The target was an OsmC family peroxiredoxin from Bacteroidota, a member of a family of enzymes that use cysteine to reduce peroxides. Its binding site combined a loop near the N-terminus with a helical surface, where nonpolar side chains and threonines were bordered by lysines and arginines.

Target sequence: MIRKKQTLRLFPKDITGDIIKDRQEVTVNWRAGELVLDEPTFNGGKDIGPDPFTTVLSGLVGCTLTTLRMYIKKKEWDITDIHCSVNMLQQTEPFKTSVFRTLSFGQPVTDGQKERLLWIAMNCPVAKLLQGEINIDTRLSDDPTVPAGMGNYPPLDQASTDATEGYATQL

Starting minibinder, 65 residues: KTLDELLLDALDVVRELYGEDAIIDAPILMYLQIVVLFAKDEGEVPDPDLMADVLDEYGFSEVMQ

Predicted starting complex, target first:
């Protein structure tokens, strides 16, 4: 049986950012506000926001904690505190990046609870995203302004439709 | 069924309930993934007809509003 192919536009408005000459901080605009990224002072920044690597891993921390909190609430377990720490190690041989995540709780948990909590964390949405297949399509635009909404993107997986009929390519 | 297959089932149900043009943005997709994850942990979701009930149990109609 062949399932209908879908493409989901996950961001109705693009996530956008700007940087100006001689600055390191970046203001990133998202659907409900702004997020500031920066660099440490030894690297020319003012440390007023997380660096890009920290920002990527902060999503894993947030998703882990949110998913676990929701699960604990659903199970009606009396677990009040959830702690999550992550780190990233780069090996040079083989050339490999590893992310390490440690979970702890403010009170004793049973072995059965530990097993379920670990399984839930291993399968949280951001953990699956970071371990999945990702393609980054990069292009230049002659428009000097940042697009403020849904961009035109080519169809990703259409079997019976000309790729140009559903989308328009600028440039 | 794998978590990925269950997610595809959930997406089919969302399209049936809310139309082919319903917006499924990143927060909504994340919520669907969590619902599917919890349902699989409980052993609850063998087929698409039961998926609609699972989504309703988790309050998904409120998410789409």

All structures and effects were computed, not measured, by comparing predicted interfaces. Each candidate was made from the running best, initially the starting design, and substitutions always refer to the binder.

The first candidate carried Asp25Ile, at a loop residue that rested against target Pro12. The prediction was that it did essentially nothing to binding, and it was not kept. Isoleucine still met Pro12, while binder Ile24 lost contact with target Leu8. A more hydrophobic side chain apparently offered little here.

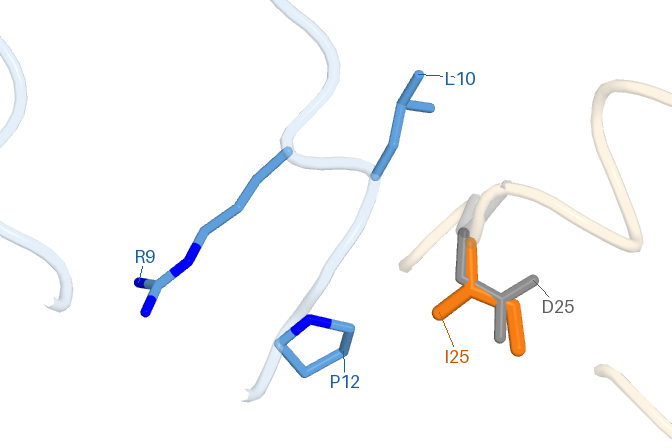
Asp25Ile beside target Arg9, Leu10 and Pro12, with the old side chain in gray, the new one in orange and target residues in blue. Throughout, dashed lines are the polar contacts of just the one model drawn; only those that persist from model to model count as bonds in the text.

Leu37Phe enlarged a helix 2 residue that touched target Ile120 and Asn123. Given this substitution, the model expected diminished binding. The ring added target Trp119, but among several shifts elsewhere, binder Asp41 lost its hydrogen bond to target Tyr71 and binder Glu20 its salt bridge to target Lys4. The extra bulk may have nudged the binder out of position.

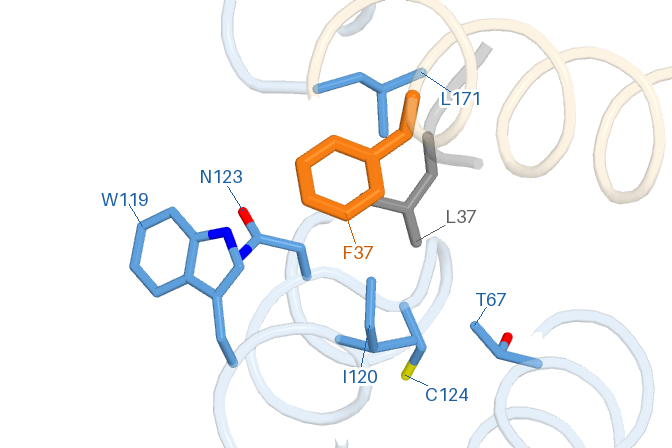
Leu37Phe with target Trp119, Ile120 and Asn123.

Leu8Val + Ile34Arg + Asp41Tyr + Glu42Ala altered helices 1 and 2. Binder Leu8 had touched target Arg3, and Ile34 target Met70 and Pro125. Asp41 had bonded to target Tyr71 and Arg116, and Glu42 to target Lys75. Introduced into the running best, the set produced a predicted loss in binding. Arg34 gained hydrogen bonds to target Thr66 and Thr67, but the polar links of both acids disappeared, which possibly outweighed that gain.

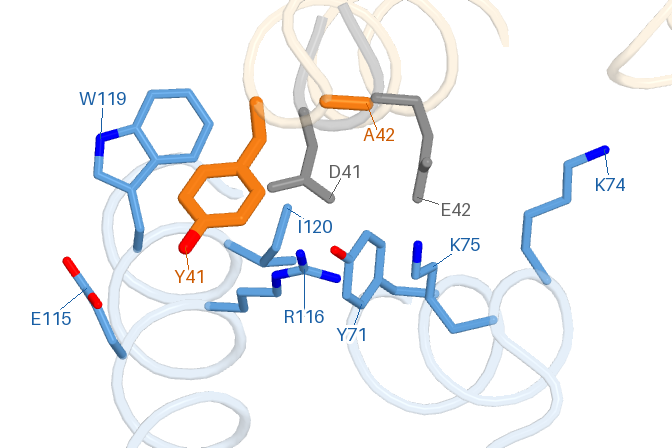
Asp41Tyr + Glu42Ala with target Tyr71, Lys75, Arg116 and Trp119.

In Leu3Asn + Leu8Pro + Leu37Phe + Phe38Tyr, the leucines had between them contacted target Arg3, Ile120 and Asn123, while Phe38 had nestled among target Thr67, Met70, Tyr71, Lys74 and Ile120. Following these changes, the modelled complex was far less stable, and the binder could not be placed reliably. Proline may have disrupted helix 1, or the tyrosine hydroxyl may have fitted poorly.

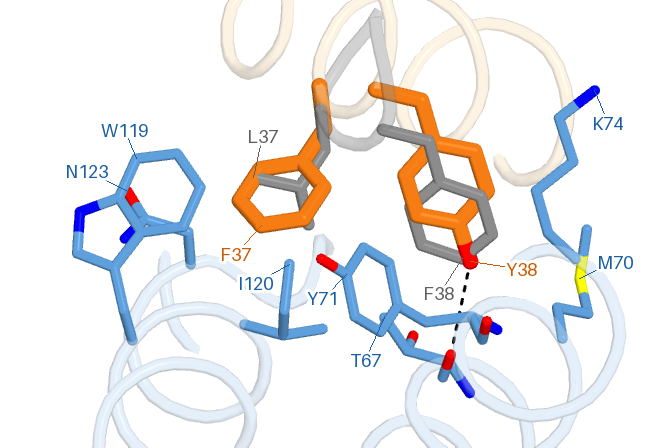
Leu37Phe + Phe38Tyr with target Met70, Tyr71, Trp119 and Ile120.

Leu3Arg was examined next, at a helix 1 residue lying against target Asn123. The predicted call was no real effect on binding, so leucine stayed. Arginine hydrogen-bonded to Asn123 but also brought its charge close to target Lys128, and attraction and repulsion may have cancelled.

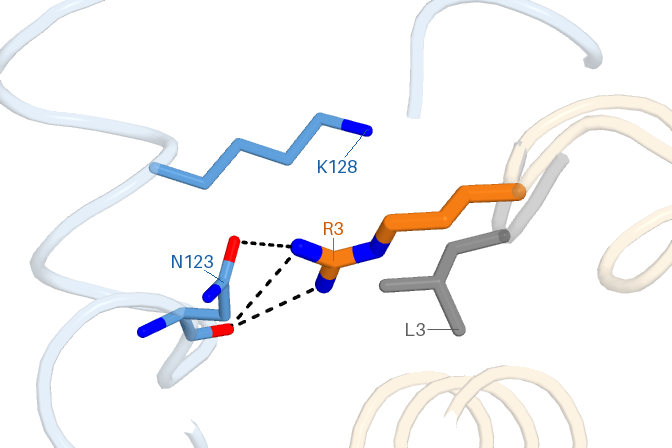
Leu3Arg with target Asn123 and Lys128.

Ala26Lys + Leu29Glu + Gln33Met + Leu37Lys ran along helix 2. Ala26 had shared a backbone hydrogen bond with target Leu10 and touched target Phe11; the others had covered target Leu10, Pro125, Ile120 and Asn123. The model expected greatly diminished binding and found no dependable arrangement for the complex. Placing charges against largely nonpolar surface was a likely cause.

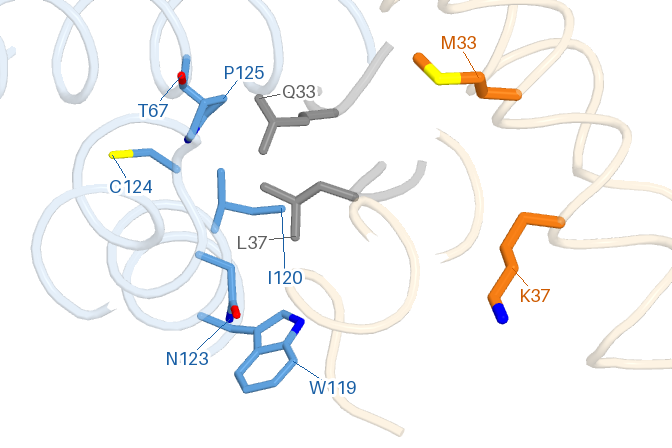
Gln33Met + Leu37Lys, overlaid on the earlier design's pose, with target Ile120, Asn123 and Pro125.

Met30Arg changed a helix 2 residue seated against target Cys63 and Pro125. Introduced alone, it produced a predicted gain in binding, and this candidate became the running best. Arginine preserved those contacts and added hydrogen bonds to target Thr66 and Thr67. Its aliphatic stem probably stood in for methionine, while its guanidinium group reached polar partners that methionine had left unused.

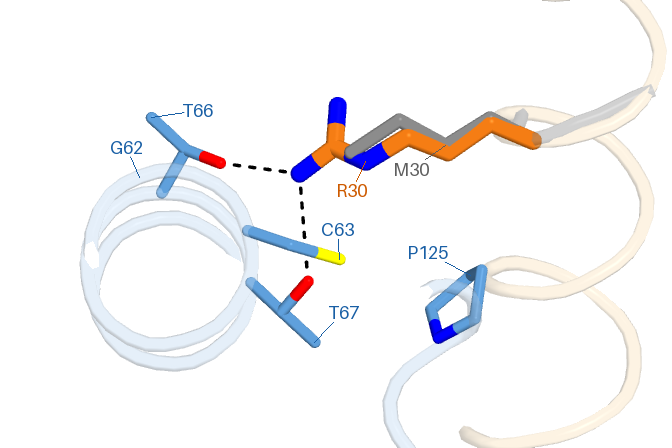
Met30Arg with target Cys63, Thr66, Thr67 and Pro125.

Asp9Phe + Asp25Tyr + Ala26Leu + Phe38Val replaced a salt-bridge partner of target Arg3, the residues facing target Leu10 to Pro12, and the ring beside target Met70 and Tyr71. The resulting complex was predicted to be much less stable, with no trustworthy binding geometry. Crowding at binder position 26 and a cavity at 38 were both plausible, but could not be separated.

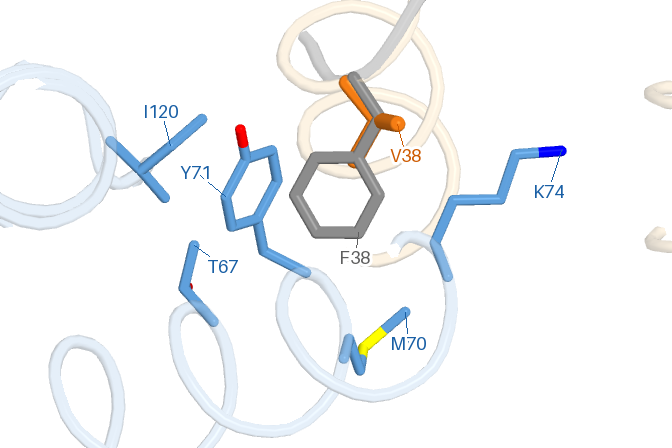
Phe38Val with target Thr67, Met70, Tyr71 and Ile120.

Leu8Ile + Tyr31Val + Lys40Arg + Glu57Arg involved residues that touched, respectively, target Arg3, Met70, Trp119 and, faintly, Lys74. The prediction was reduced binding. Ile8 still reached Arg3, but the other new side chains made no lasting contact. Poorer coverage of Met70 and Trp119 may have accounted for the decline.

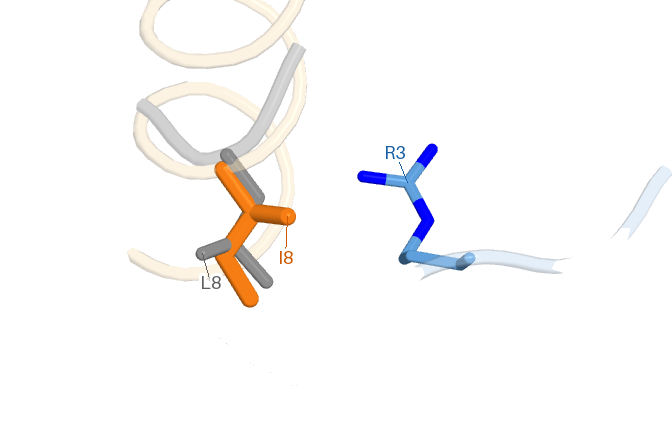
Leu8Ile with target Arg3.

Leu29Tyr placed an aromatic ring in helix 2, where leucine had met target Leu10. Given this change, the model expected roughly unaltered binding, and the running best stood. Tyrosine spanned target Leu8 and Leu10, and binder Arg30 gained a hydrogen bond to the backbone of target Cys63. The contacts did not explain why no benefit followed.

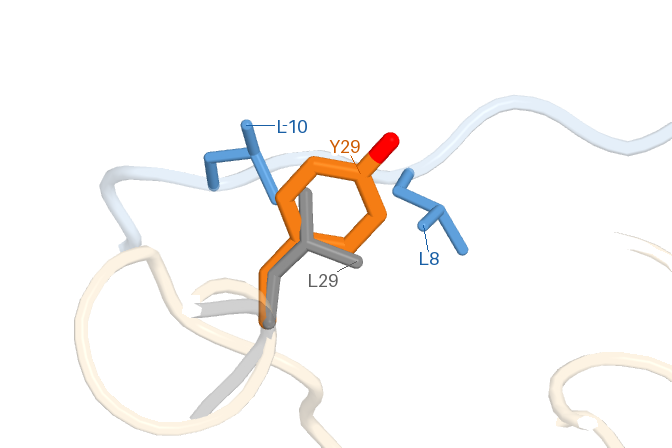
Leu29Tyr with target Leu8 and Leu10.

In Ile23Leu + Ile24Tyr + Leu29Ile + Asp41Lys, the first three positions had faced target Pro12 (loosely), Leu8 and Leu10, and Asp41 had bonded to target Tyr71 and Arg116. Introduced together, they produced a large predicted loss in binding. Lys41 paired with target Glu115 but sat near the like charge of Arg116, Tyr24 left target Leu8 for Leu156, and binder Arg30 lost its bond to target Thr67. Charge reversal and loop rearrangement could both have contributed.

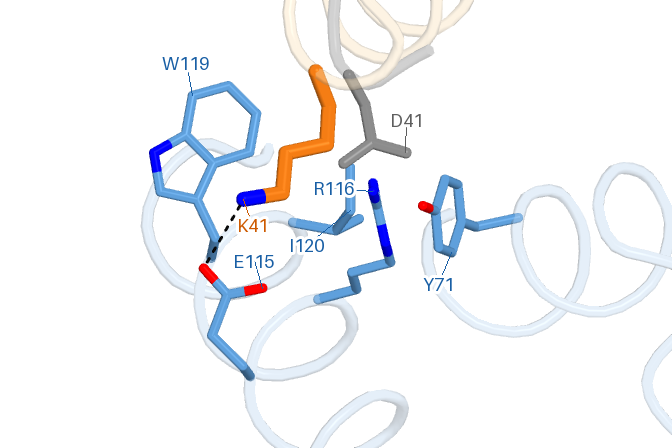
Asp41Lys with target Tyr71, Glu115, Arg116 and Trp119.

Leu8Glu + Val13Ala + Arg30Met + Leu50Asn changed a neighbour of target Arg3, the arginine bonded to target Thr66 and Thr67, and two positions, 13 and 50, without persistent contacts. Following these substitutions, the modelled complex was less stable. Glu8 formed a salt bridge with Arg3, but Met30 lacked the threonine hydrogen bonds. The earlier single substitution at position 30 made this reversal the likeliest cause.

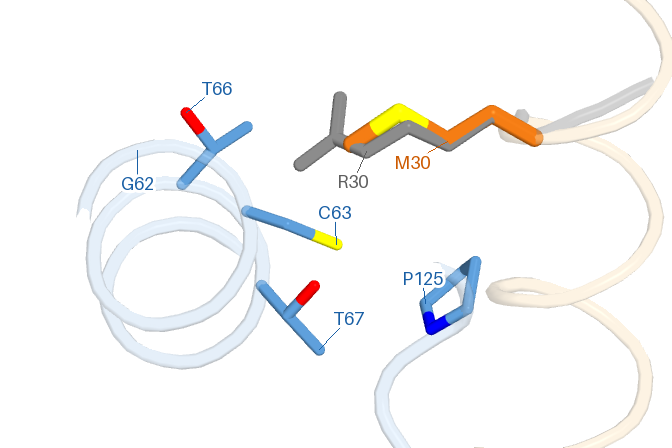
Arg30Met with target Cys63, Thr66, Thr67 and Pro125.

The next candidate was Asp9Pro + Gln33Met + Glu57Lys + Tyr58Leu. Asp9 had paired with target Arg3, Gln33 had touched target Pro125, and Tyr58 had leaned on target Lys74, which Glu57 only grazed. The predicted call was weaker binding. Met33 retained Pro125, whereas the other positions lost their contacts. Those losses, perhaps with strain from proline in helix 1, offered a reasonable explanation.

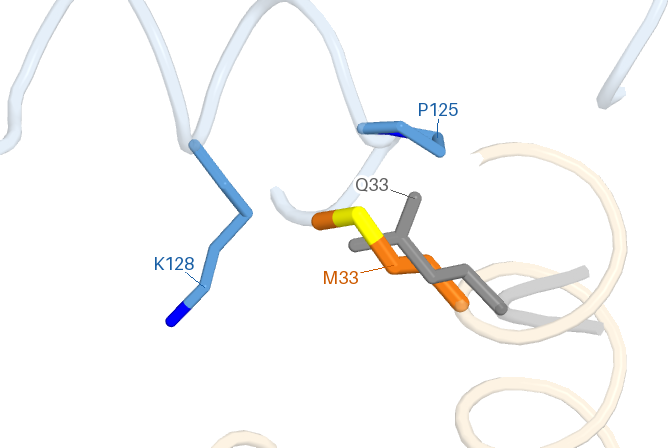
Gln33Met with target Pro125 and Lys128.

Leu8Asp + Leu29Tyr + Ala52Lys + Ser61Asp altered the leucines touching target Arg3 and Leu10, plus residues in helices 3 and 4 with no regular partner. The model expected improved binding, and all four substitutions entered the running best. Asp8 formed a salt bridge with Arg3, Tyr29 covered target Leu8 and Leu10, and binder Arg30 bonded to the backbone of target Cys63. Binder Asp12 switched from target Arg3 to Gln6. Because Leu29Tyr alone had been neutral, the new salt bridge was a plausible contributor, although its effect was not isolated.

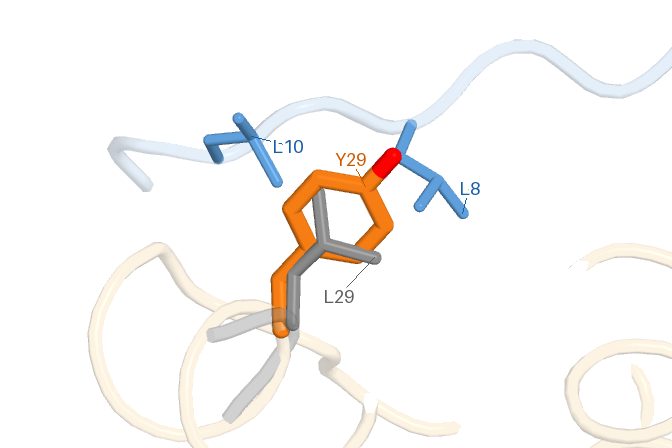
Leu29Tyr with target Leu8 and Leu10.

Asp41Met removed the helix 2 carboxylate that bonded to target Tyr71 and Arg116. In the running best, it produced a computed loss in binding. Methionine lay against target Arg116, Trp119 and Ile120, and its backbone hydrogen-bonded to Arg116. These contacts apparently could not replace the acid's salt bridge and hydrogen bond.

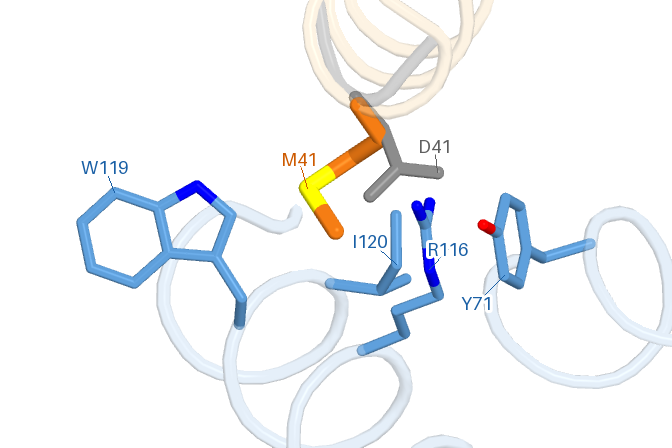
Asp41Met with target Tyr71, Arg116, Trp119 and Ile120.

Leu37Ala trimmed a side chain that contacted target Trp119, Ile120 and Asn123. Afterwards, the complex was predicted to be about equally stable, and leucine was retained. Alanine only brushed Trp119 and Ile120. Taken with Leu37Phe, this suggested that the position tolerated lost volume better than added bulk.

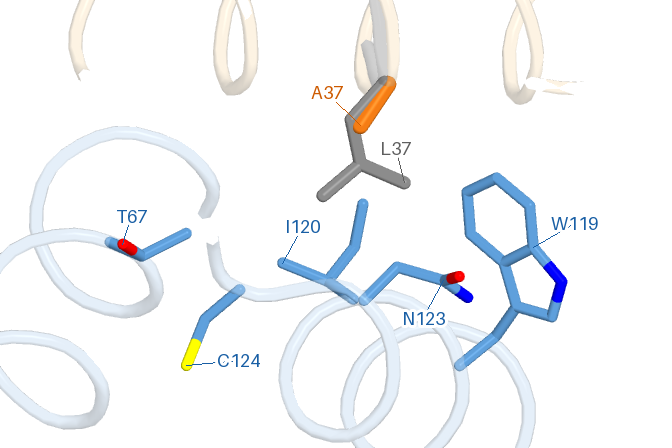
Leu37Ala with target Trp119, Ile120 and Asn123.

Asp25Ser shortened the loop residue beside target Pro12. The prediction was that it reduced binding. Serine made only glancing contact with target Leu10 and Pro12, and binder Arg30 lost its bond to the backbone of target Cys63. Since isoleucine had been tolerated earlier, enough size to reach Pro12 probably mattered more than charge.

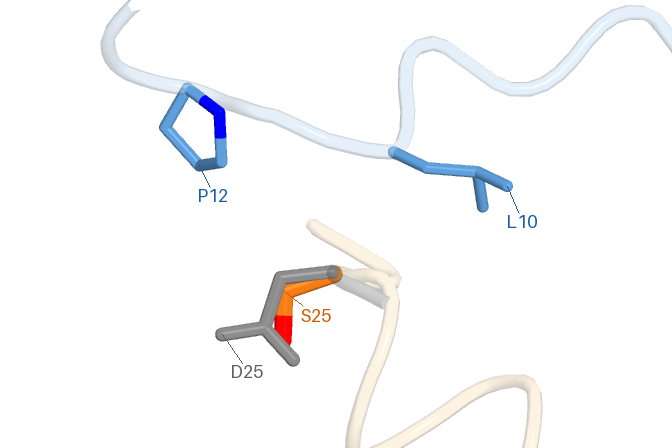
Asp25Ser with target Leu10 and Pro12.

Asp8Glu + Tyr29Phe + Pro48Leu + Lys52Glu changed the acid paired with target Arg3, the ring over target Leu8 and Leu10, and two helix 3 residues without sustained contacts. Given this set, the model expected diminished binding. Glu8 and Phe29 kept the same partners, while binder Asp4 lost its salt bridge to target Lys128 and binder Asp12 regained one to Arg3. These exchanges did not clearly explain the result.

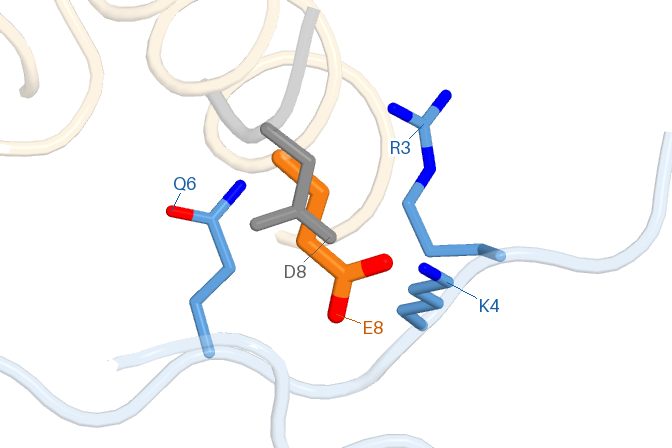
Asp8Glu with target Arg3, Lys4 and Gln6.

Phe38Asp replaced the helix 2 ring that lay among target Thr67, Met70, Tyr71 and Ile120. Introduced into the running best, it produced a large predicted loss in binding. Aspartate formed a salt bridge with target Lys74 but gave up all the ring's packing. An ion pair seemed poor compensation for vacating this mostly hydrophobic patch.

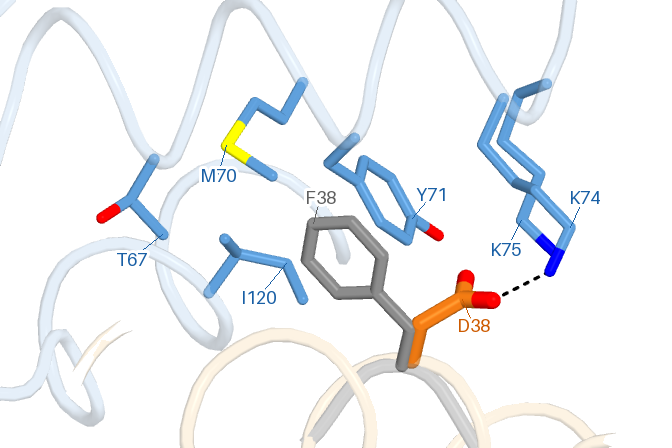
Phe38Asp with target Thr67, Met70, Tyr71, Lys74 and Ile120.

The best design overall carried Leu8Asp + Leu29Tyr + Met30Arg + Ala52Lys + Ser61Asp. Its interface was modelled with confidence, and its predicted binding was far better than that of the starting design.

Final sequence: KTLDELLDDALDVVRELYGEDAIIDAPIYRYLQIVVLFAKDEGEVPDPDLMKDVLDEYGFDEVMQ

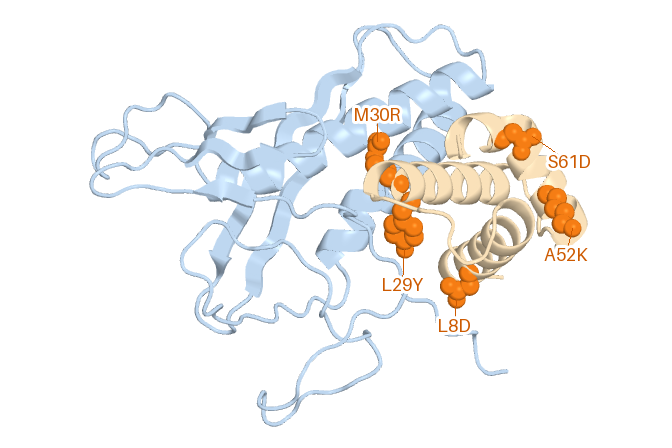
The final complex, with the target in pale blue, the binder in pale orange and side chains that differ from the start as orange spheres.

Taken together, the predictions favored an interface carried by binder helix 2, with the clearest evidence at positions 30, 38 and 41. Position 30 was better served by arginine than methionine, probably because it both packed against target Cys63 and Pro125 and hydrogen-bonded to target Thr66 and Thr67. Position 38 favored phenylalanine against target Met70, Tyr71 and Ile120, and position 41 favored aspartate between target Tyr71 and Arg116. Position 37 accepted either leucine or alanine.

Along the target's N-terminal loop, the predictions favored a side chain at binder position 25 large enough to reach target Pro12, and leucine or tyrosine at 29. Less directly, because the evidence came from combined substitutions, they supported a small Ala26 where the two backbones met, Tyr31 against target Met70, and acids on helix 1 facing target Arg3 and Lys128.

The predictions disfavored an acid in place of Phe38, loss of the carboxylate at 41, a bulky ring at 37 and serine at 25. Combinations that put proline in helix 1, or several charges against the nonpolar surface beneath helix 2, also fared poorly. New contacts alone were no guarantee of better predicted binding, and the clearest gain came from adding hydrogen bonds while keeping the existing packing.